# Antibody replacements against a regulator of ribonuclease activity B domain

The target was a regulator of ribonuclease activity B domain-containing protein from Gammaproteobacteria: MLGAKSMKSNNYERNVKVLEALQDAGSNVDKEHNIEHHFYCVSEESYQKLLELGRSAGYKIMFEGSADYGDGKMWQLDLVKSVKPSIDVLEAQTLELEAFAEKTESDYDGWGTEVEV

The starting binder was an antibody Fv: VH: EVQLQESGPSLVKPSQTLSLTCSVTGDSISRQRWSWIRKFPGNKLEYMGYIYKDISLLYHPSLKSRISITRDTSKNQYYLQLNSVTTEDTATYYCASIRDFVWGAGTTVTVSS VL: DIVLTQSPATLSVTPGDSVSLSCRASQSVRHGLHWYQQKSHESPRLLIKYISFRASGIPSRFSGSGSGTDFTLSINSVETEDFGMYFCQQRKNGVSTFGGGTKLEIK

Here is the predicted structure of the unmutated complex.
């Protein structure tokens, strides 16, 4: 009993919905999927901190967006890890990544993946 | 620079399926999340859902059984299909990029017999 | 679901006045609060992204501020071209909700 964790993330309902969408699209959840977690950073400092945390936690880092021109710059990137998608795994990842977002003053914006048949 | 353009019918009869196309230029549709949004008479905006790769996420619970968002990477297009429409689906429909905040010009669809 | 409440519903002003439009979220949206202007028969025009970042081409008389659940769009010295509808948008996990809008109209 002690030490067991059964808490749900603030993203639980969304994780359920995205996992349902993945299965409805015909994906085989018994296969590994590259789960791509989306982030936004409003400063370069936040971006660099998030890169360091993500790498330390075993995520691959991808920069998918460019900074806007105009009155400010934004950084957009994915933290990617290969897992067999299940609600328990996705909850553990999203709890960890929301904590990363808090520590780095970044914004976590959900996840997606390609279908694996 | 990303540009989006909606196309499809302007008039659809009740109980039929509304099918819209969003044509994207300036970026590959595989590189980000792409959304559909509609504006009802009376200026209420409703986020319908998005697609990323082959996964669509349907936002509005009332749309879950009627909506499909799909893509064709070779045409750099993504699509909205809304089944069993009623007059309450009369709206201006927009496609939009999530990452770039770019909206199409919108297409007005009237559901009427 | 995150509800955005905009106030006032209508704001009547004379050109040259300075105004503030409110958007209140039912729970924290962190940085994910954006502002749009929409005039009749046009698509929404992004004004401000991520609370305070002006979109390209937006005049400096527009500014955004706030944090957590309370957000403000300010327009210093309203010009005649500024009349129309203003919406706030939040986005979490790629999914958005919109406020009901504030109509800015000539007094």

The site spanned target helices, strands and loops. VH faced a hydrophobic patch (V18, A21, L22) and strand residues E36, H38 and Y40. VL met V42, M74 and D107, and both chains reached R14 and D109.

Binder residues carry a VH or VL label, unlabelled residues belong to the target, and numbering is sequential along each chain. All structures and binding effects came from prediction, not from experiment. Each design was built from, and compared with, the best so far, called the parent sequence.

Design 1. G to P at VL position 94, in CDR-L3, gave a variant predicted to associate far less readily than the parent sequence, and it was discarded. The glycine backbone had hydrogen-bonded to D109, whereas proline only grazed E13 and R14. Neighbouring VL N93 also lost its backbone bond to D109. Proline has no amide hydrogen and restricts the backbone, which probably spoiled this loop's fit.

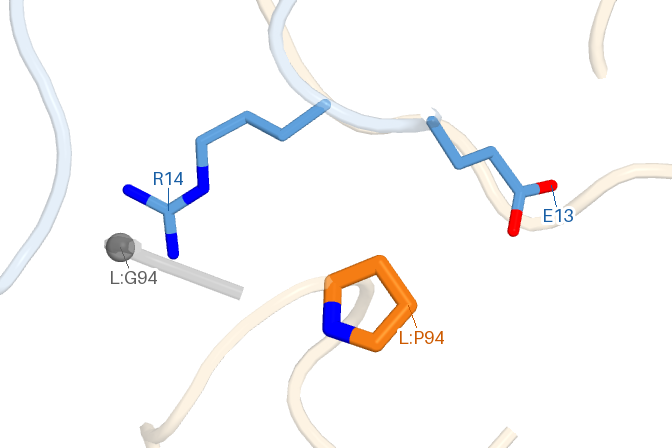
G to P at VL position 94 near target E13 and R14, with the old binder overlaid on the new pose (old side chain gray, new orange, target blue). In every panel, a dashed line is a polar contact in that particular model; the text goes by what most predictions agree on, which may be fewer bonds.

Design 2. Binding-wise, R to E at VH position 99, in CDR-H3, was predicted to change little, and arginine stayed. Glutamate gave up a salt bridge to E64 and hydrogen bonds to Q76, merely brushing Y40 and Q76. The contacts did not explain why these losses cost so little.

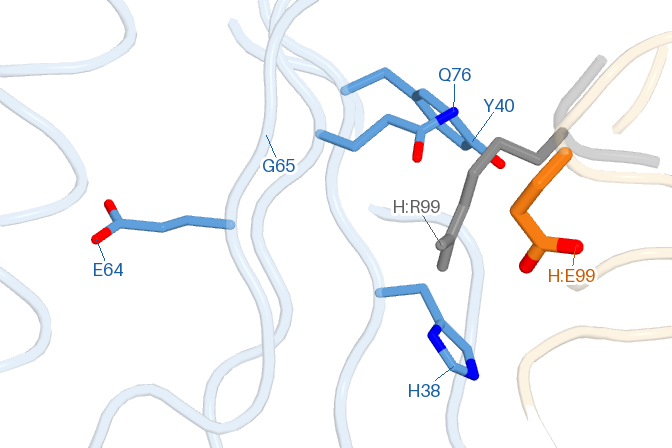
R to E at VH position 99, with target Y40, E64 and Q76.

Design 3. With S to A at VH position 56 and L to V at VH position 57, both in CDR-H2, the modelled complex seemed more tightly bound, and this became the parent sequence. Alanine, like serine, scarcely reached A21. Leucine had rested against R14, K17 and V18, while valine kept only V18. Elsewhere, VH I55 gained V115 and VH Y59 gained R14, although VH R33 lost its bond to Y40. The loop may have settled better, but neither replacement was tested alone.

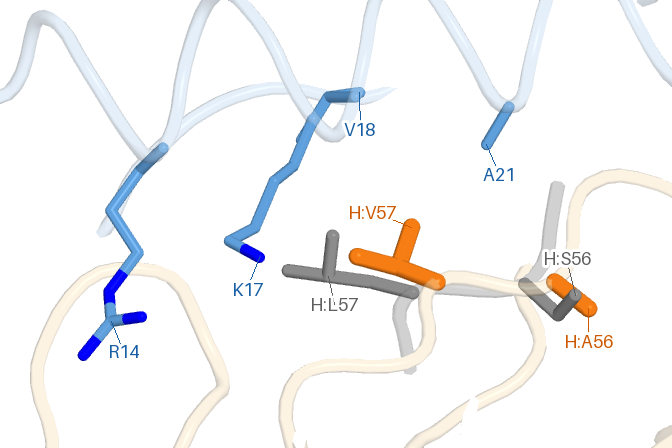
S to A at VH position 56 and L to V at VH position 57, with target R14, K17, V18 and A21.

Design 4. I to V at VH position 55, in CDR-H2, was predicted to make the antibody associate more readily, and was carried forward. Valine held A21 and L22 but released T113 and V115, while VH Y52 picked up T113. A smaller branched side chain apparently sufficed for the hydrophobic patch and may have eased crowding.

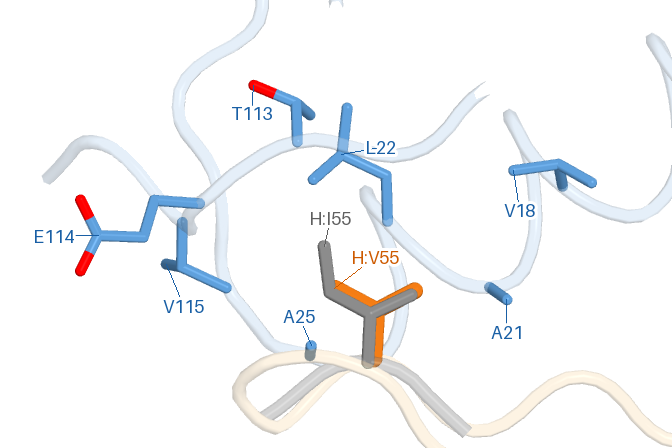
I to V at VH position 55, with target A21, L22, T113 and V115.

Design 5. Predicted binding improved with K to H at VH position 53 (CDR-H2) and F to M at VL position 53 (CDR-L2), and both were kept. Histidine exchanged lysine's salt bridge to E36 for a hydrogen bond and lay against T113 as well as E114. Methionine retained V42 but not M74, and VL Y50 gained contact with V42. The histidine ring or the flexible methionine could have improved the fit, but their effects were not separated.

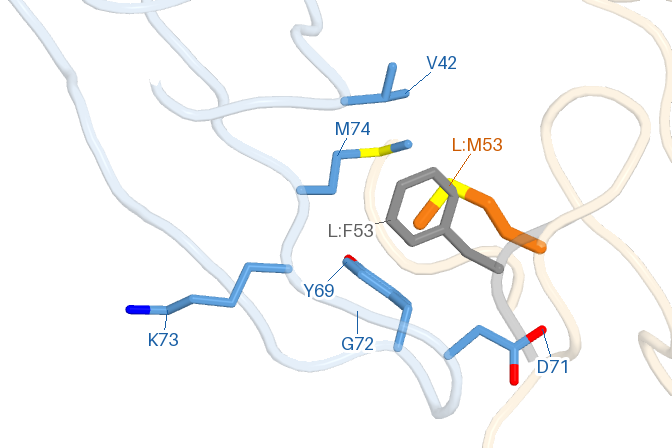
F to M at VL position 53, with target V42, G72, K73 and M74.

Design 6. With Y to H at VL position 50 and S to G at VL position 56, both in CDR-L2, the modelled complex seemed about as tightly bound, and neither was adopted. Histidine covered Y40, V42 and M74 as tyrosine had, suggesting that one ring could stand in for the other. Glycine, like serine, only skimmed Y69 and G70.

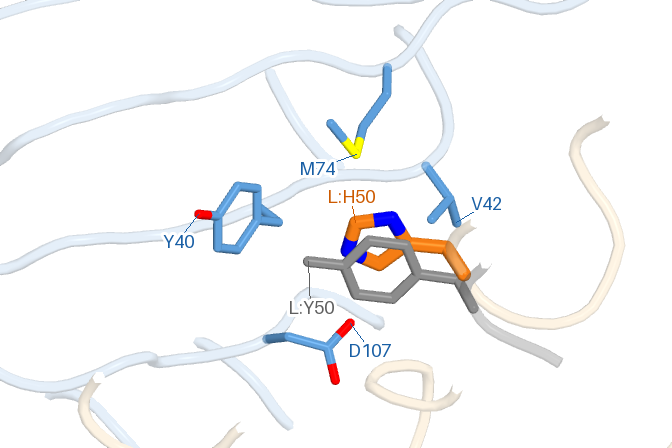
Y to H at VL position 50, with target Y40, V42 and M74.

Design 7. The variant with M to L at VL position 53 was expected to associate about as readily as the parent sequence, so methionine remained. Both side chains leaned on V42, which apparently accepted either of these similarly sized hydrophobic partners.

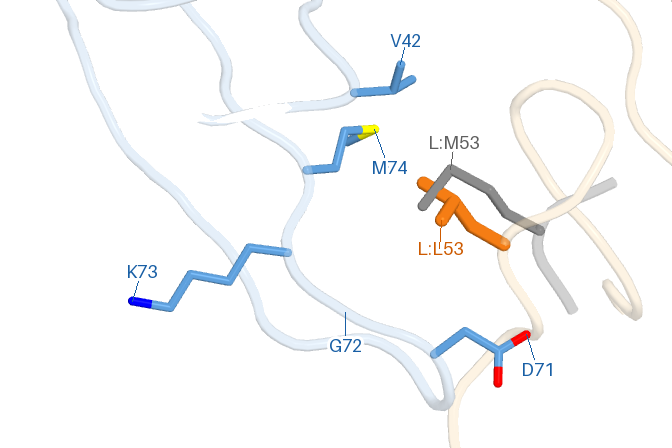
M to L at VL position 53, with target V42, G72 and M74.

Design 8. Y to N at VH position 50 and V to I at VH position 57, both in CDR-H2, greatly impaired predicted binding and were dropped. Tyrosine had lightly touched V18 and W111, while asparagine found no lasting partner. Isoleucine kept V18 but lost K17. VH L58 gained contact with both, and VH Y59 lost its backbone hydrogen bond to K17. Either replacement might have shifted this stretch against the helix.

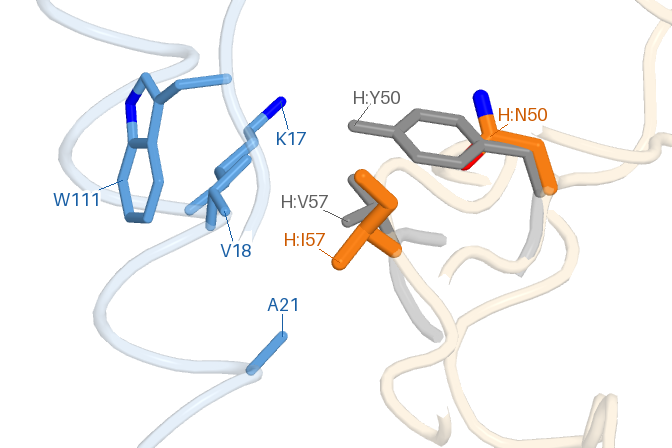
Y to N at VH position 50 and V to I at VH position 57, with target K17, V18 and W111.

Design 9. With R to S at VH position 33, in CDR-H1, the modelled complex seemed more loosely bound, so arginine was retained. It had lain against H38, hydrogen-bonded to Y40 and the D109 backbone, and formed a salt bridge with D109. Serine made no steady contact, presumably lacking the reach and charge for this acidic spot.

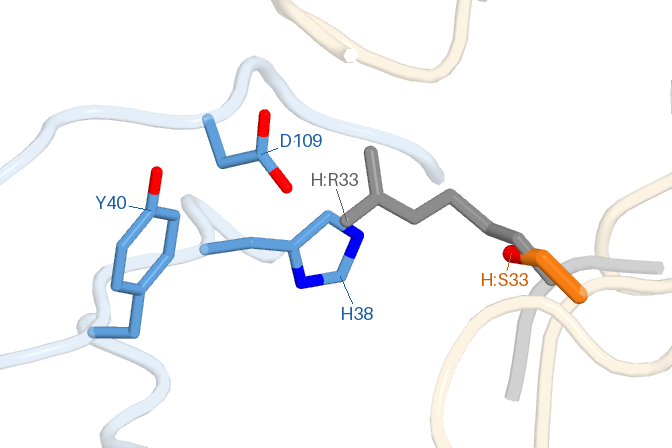
R to S at VH position 33, with target H38, Y40 and D109.

Design 10. R to H at VL position 54, in CDR-L2, gave a variant predicted to associate about as readily as the parent sequence, which stood. Histidine stayed against D71 and replaced the salt bridge with a hydrogen bond, suggesting that a full positive charge was dispensable.

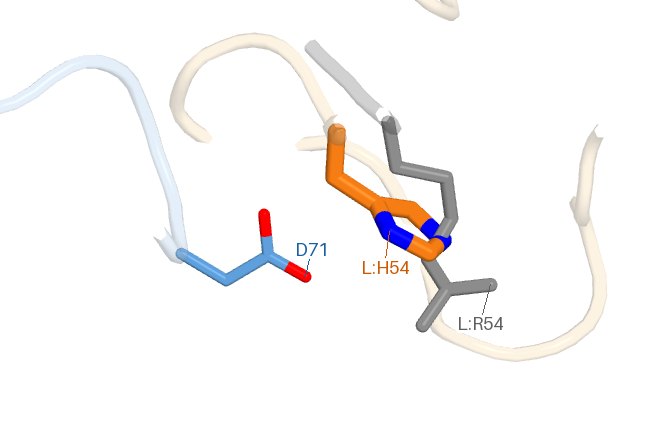
R to H at VL position 54, beside target D71.

Design 11. Binding-wise, R to N at VL position 54 was computed to be about neutral, and was not kept. Asparagine lost the salt bridge but still touched D71 and bonded to it through the backbone. Such bonds need no particular side chain, which may explain the tolerance.

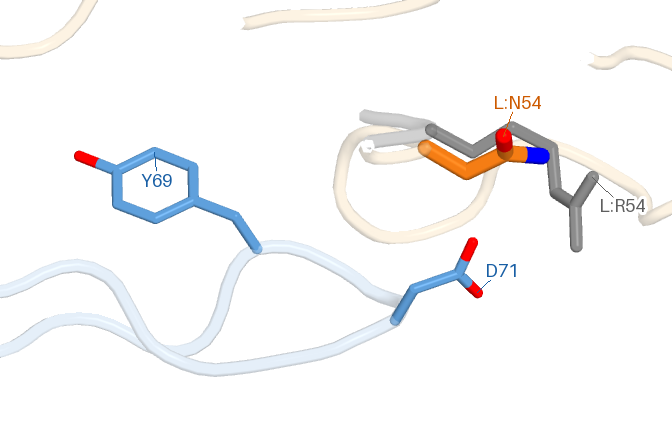
R to N at VL position 54, with target Y69 and D71.

Design 12. With V to W at VH position 57 (CDR-H2) and R to T at VL position 30 (CDR-L1), the predicted complex seemed more loosely bound, and both were set aside. Tryptophan kept V18 and reached G112 but lost K17. Threonine forfeited arginine's salt bridge to D107 and its bonds to the A101 and S106 backbones, and VL H31 also lost its bonds to D107. Added bulk, lost charge or both could have been responsible.

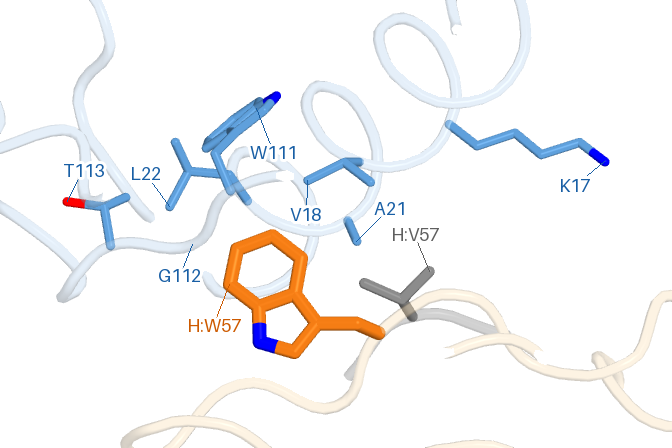
V to W at VH position 57, with target K17, V18 and G112.

Design 13. V to E at VL position 95, in CDR-L3, produced a variant predicted to associate more readily, and it became the parent sequence. Valine had rested on R14, whereas glutamate formed a salt bridge with K17. That lysine also gained a bond to the VH L58 backbone and contact with VH P61, although VL N93 lost its bond to N11. An acid plausibly suited this basic part of the helix.

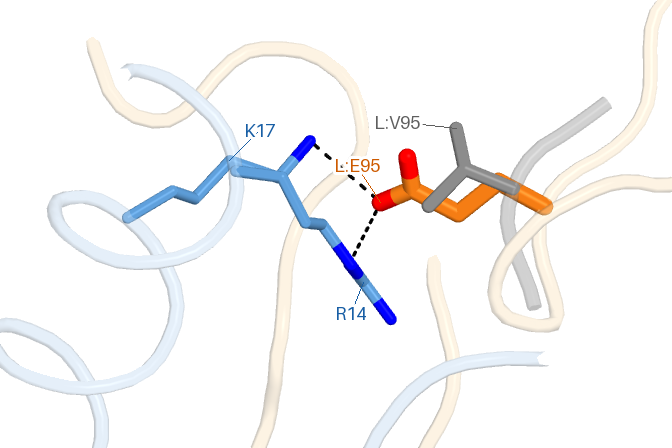
V to E at VL position 95, with target R14 and K17.

Design 14. Predicted binding was essentially unchanged by Y to H at VH position 59 (CDR-H2) with Y to S at VL position 50 (CDR-L2), and neither was taken forward. Histidine preserved the backbone bond to K17. Serine left Y40 and only brushed V42 and M74, hinting that the ring's packing there was expendable.

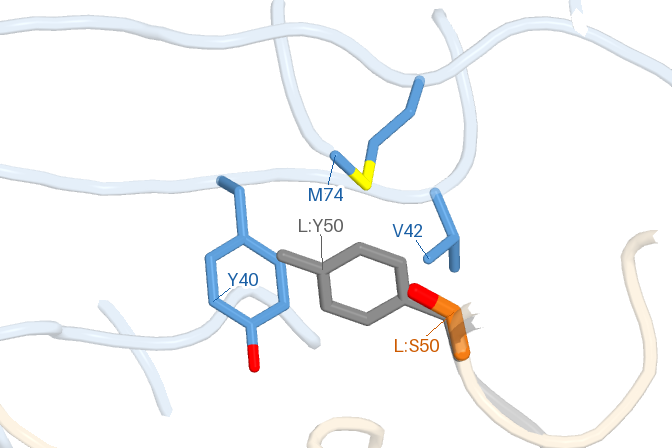
Y to S at VL position 50, with target Y40, V42 and M74.

Design 15. With Y to L at VL position 50, the modelled complex seemed just about as tightly bound, and tyrosine stayed. Leucine maintained contact with V42 and M74 but not Y40. This lone replacement supported the inference that no aromatic ring was required.

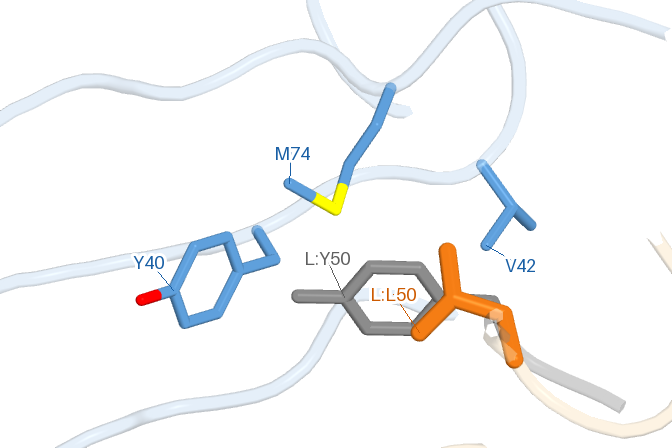
Y to L at VL position 50, with target Y40, V42 and M74.

Design 16. The variant with Y to K at VH position 50 was predicted to associate far less readily, and was rejected. In this parent sequence, tyrosine hydrogen-bonded to R14. Lysine instead put a positive charge near that arginine, and VH L58 and VH Y59 lost their backbone bonds to K17. Repulsion probably contributed, though design 8 suggested that losing tyrosine might itself be costly.

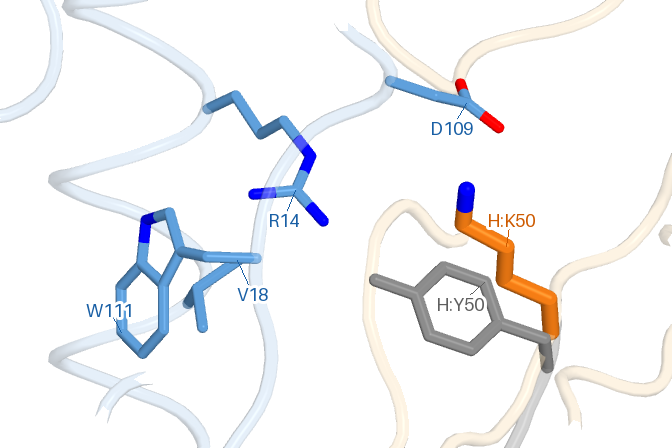
Y to K at VH position 50, with target R14, V18, D109 and W111.

Design 17. Y to R at VH position 52 (CDR-H2) with G to Y at VL position 94 (CDR-L3) severely impaired predicted binding, and neither was kept. VH Y52 had hydrogen-bonded to E36 and nestled against H38 and G112, while VL G94 had bonded to D109. The variant could not be placed reliably on the target, so no new contacts could explain the result or apportion the blame.

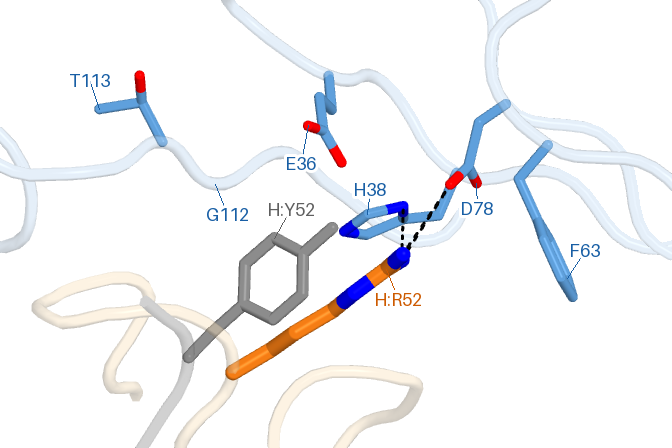
Y to R at VH position 52, with target E36, H38 and G112.

Design 18. With D to E at VH position 54, in CDR-H2, the computed complex seemed about as tightly bound, leaving the parent sequence in place. Both acids grazed A25, and glutamate also brushed V115. The position was probably too peripheral for the extra length to matter.

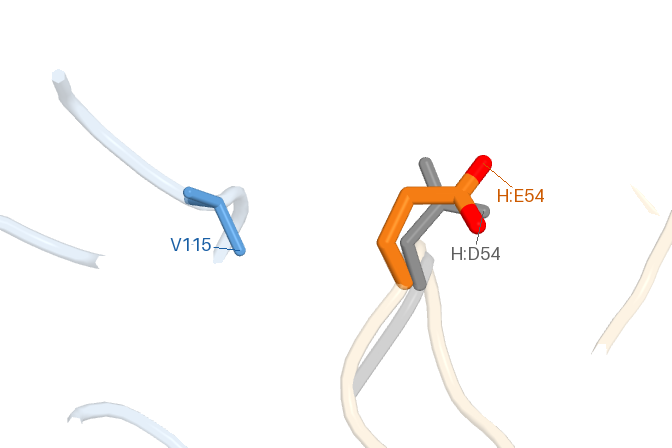
D to E at VH position 54, beside target V115.

The best overall was design 13, predicted to bind far better than the start, with a confidently modelled interface. It had acquired VH H53, V55, A56 and V57, plus VL M53 and E95.

Its sequence was: VH: EVQLQESGPSLVKPSQTLSLTCSVTGDSISRQRWSWIRKFPGNKLEYMGYIYHDVAVLYHPSLKSRISITRDTSKNQYYLQLNSVTTEDTATYYCASIRDFVWGAGTTVTVSS VL: DIVLTQSPATLSVTPGDSVSLSCRASQSVRHGLHWYQQKSHESPRLLIKYISMRASGIPSRFSGSGSGTDFTLSINSVETEDFGMYFCQQRKNGESTFGGGTKLEIK

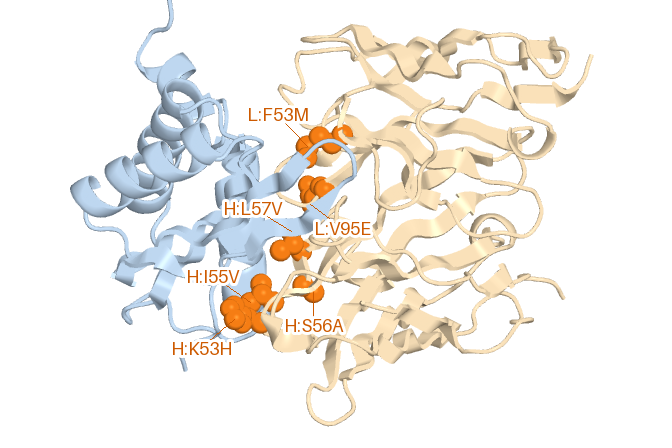
The whole final complex, with the target pale blue, the binder pale orange and side chains differing from the start as orange spheres.

Against this target, the predictions favored complementary charges: a long basic side chain at VH position 33 for D109, and an acid at VL position 95 for K17. They also favored compact valine at VH position 55 against A21 and L22, tyrosine at VH position 50 beside R14, and glycine at VL position 94 for backbone bonding to D109. Evidence from paired replacements, and so less certain, supported VL R30 at D107, VH Y52 and VH H53 at E36, VH V57 at V18, and a nonaromatic hydrophobic side chain at VL position 53.

VL positions 50 and 54 and VH positions 54 and 99 tolerated the replacements tried. The predictions argued against proline at VL position 94, a positive charge at VH position 50 and shortening VH R33, and more tentatively against bulk at VH position 57 or VL position 94.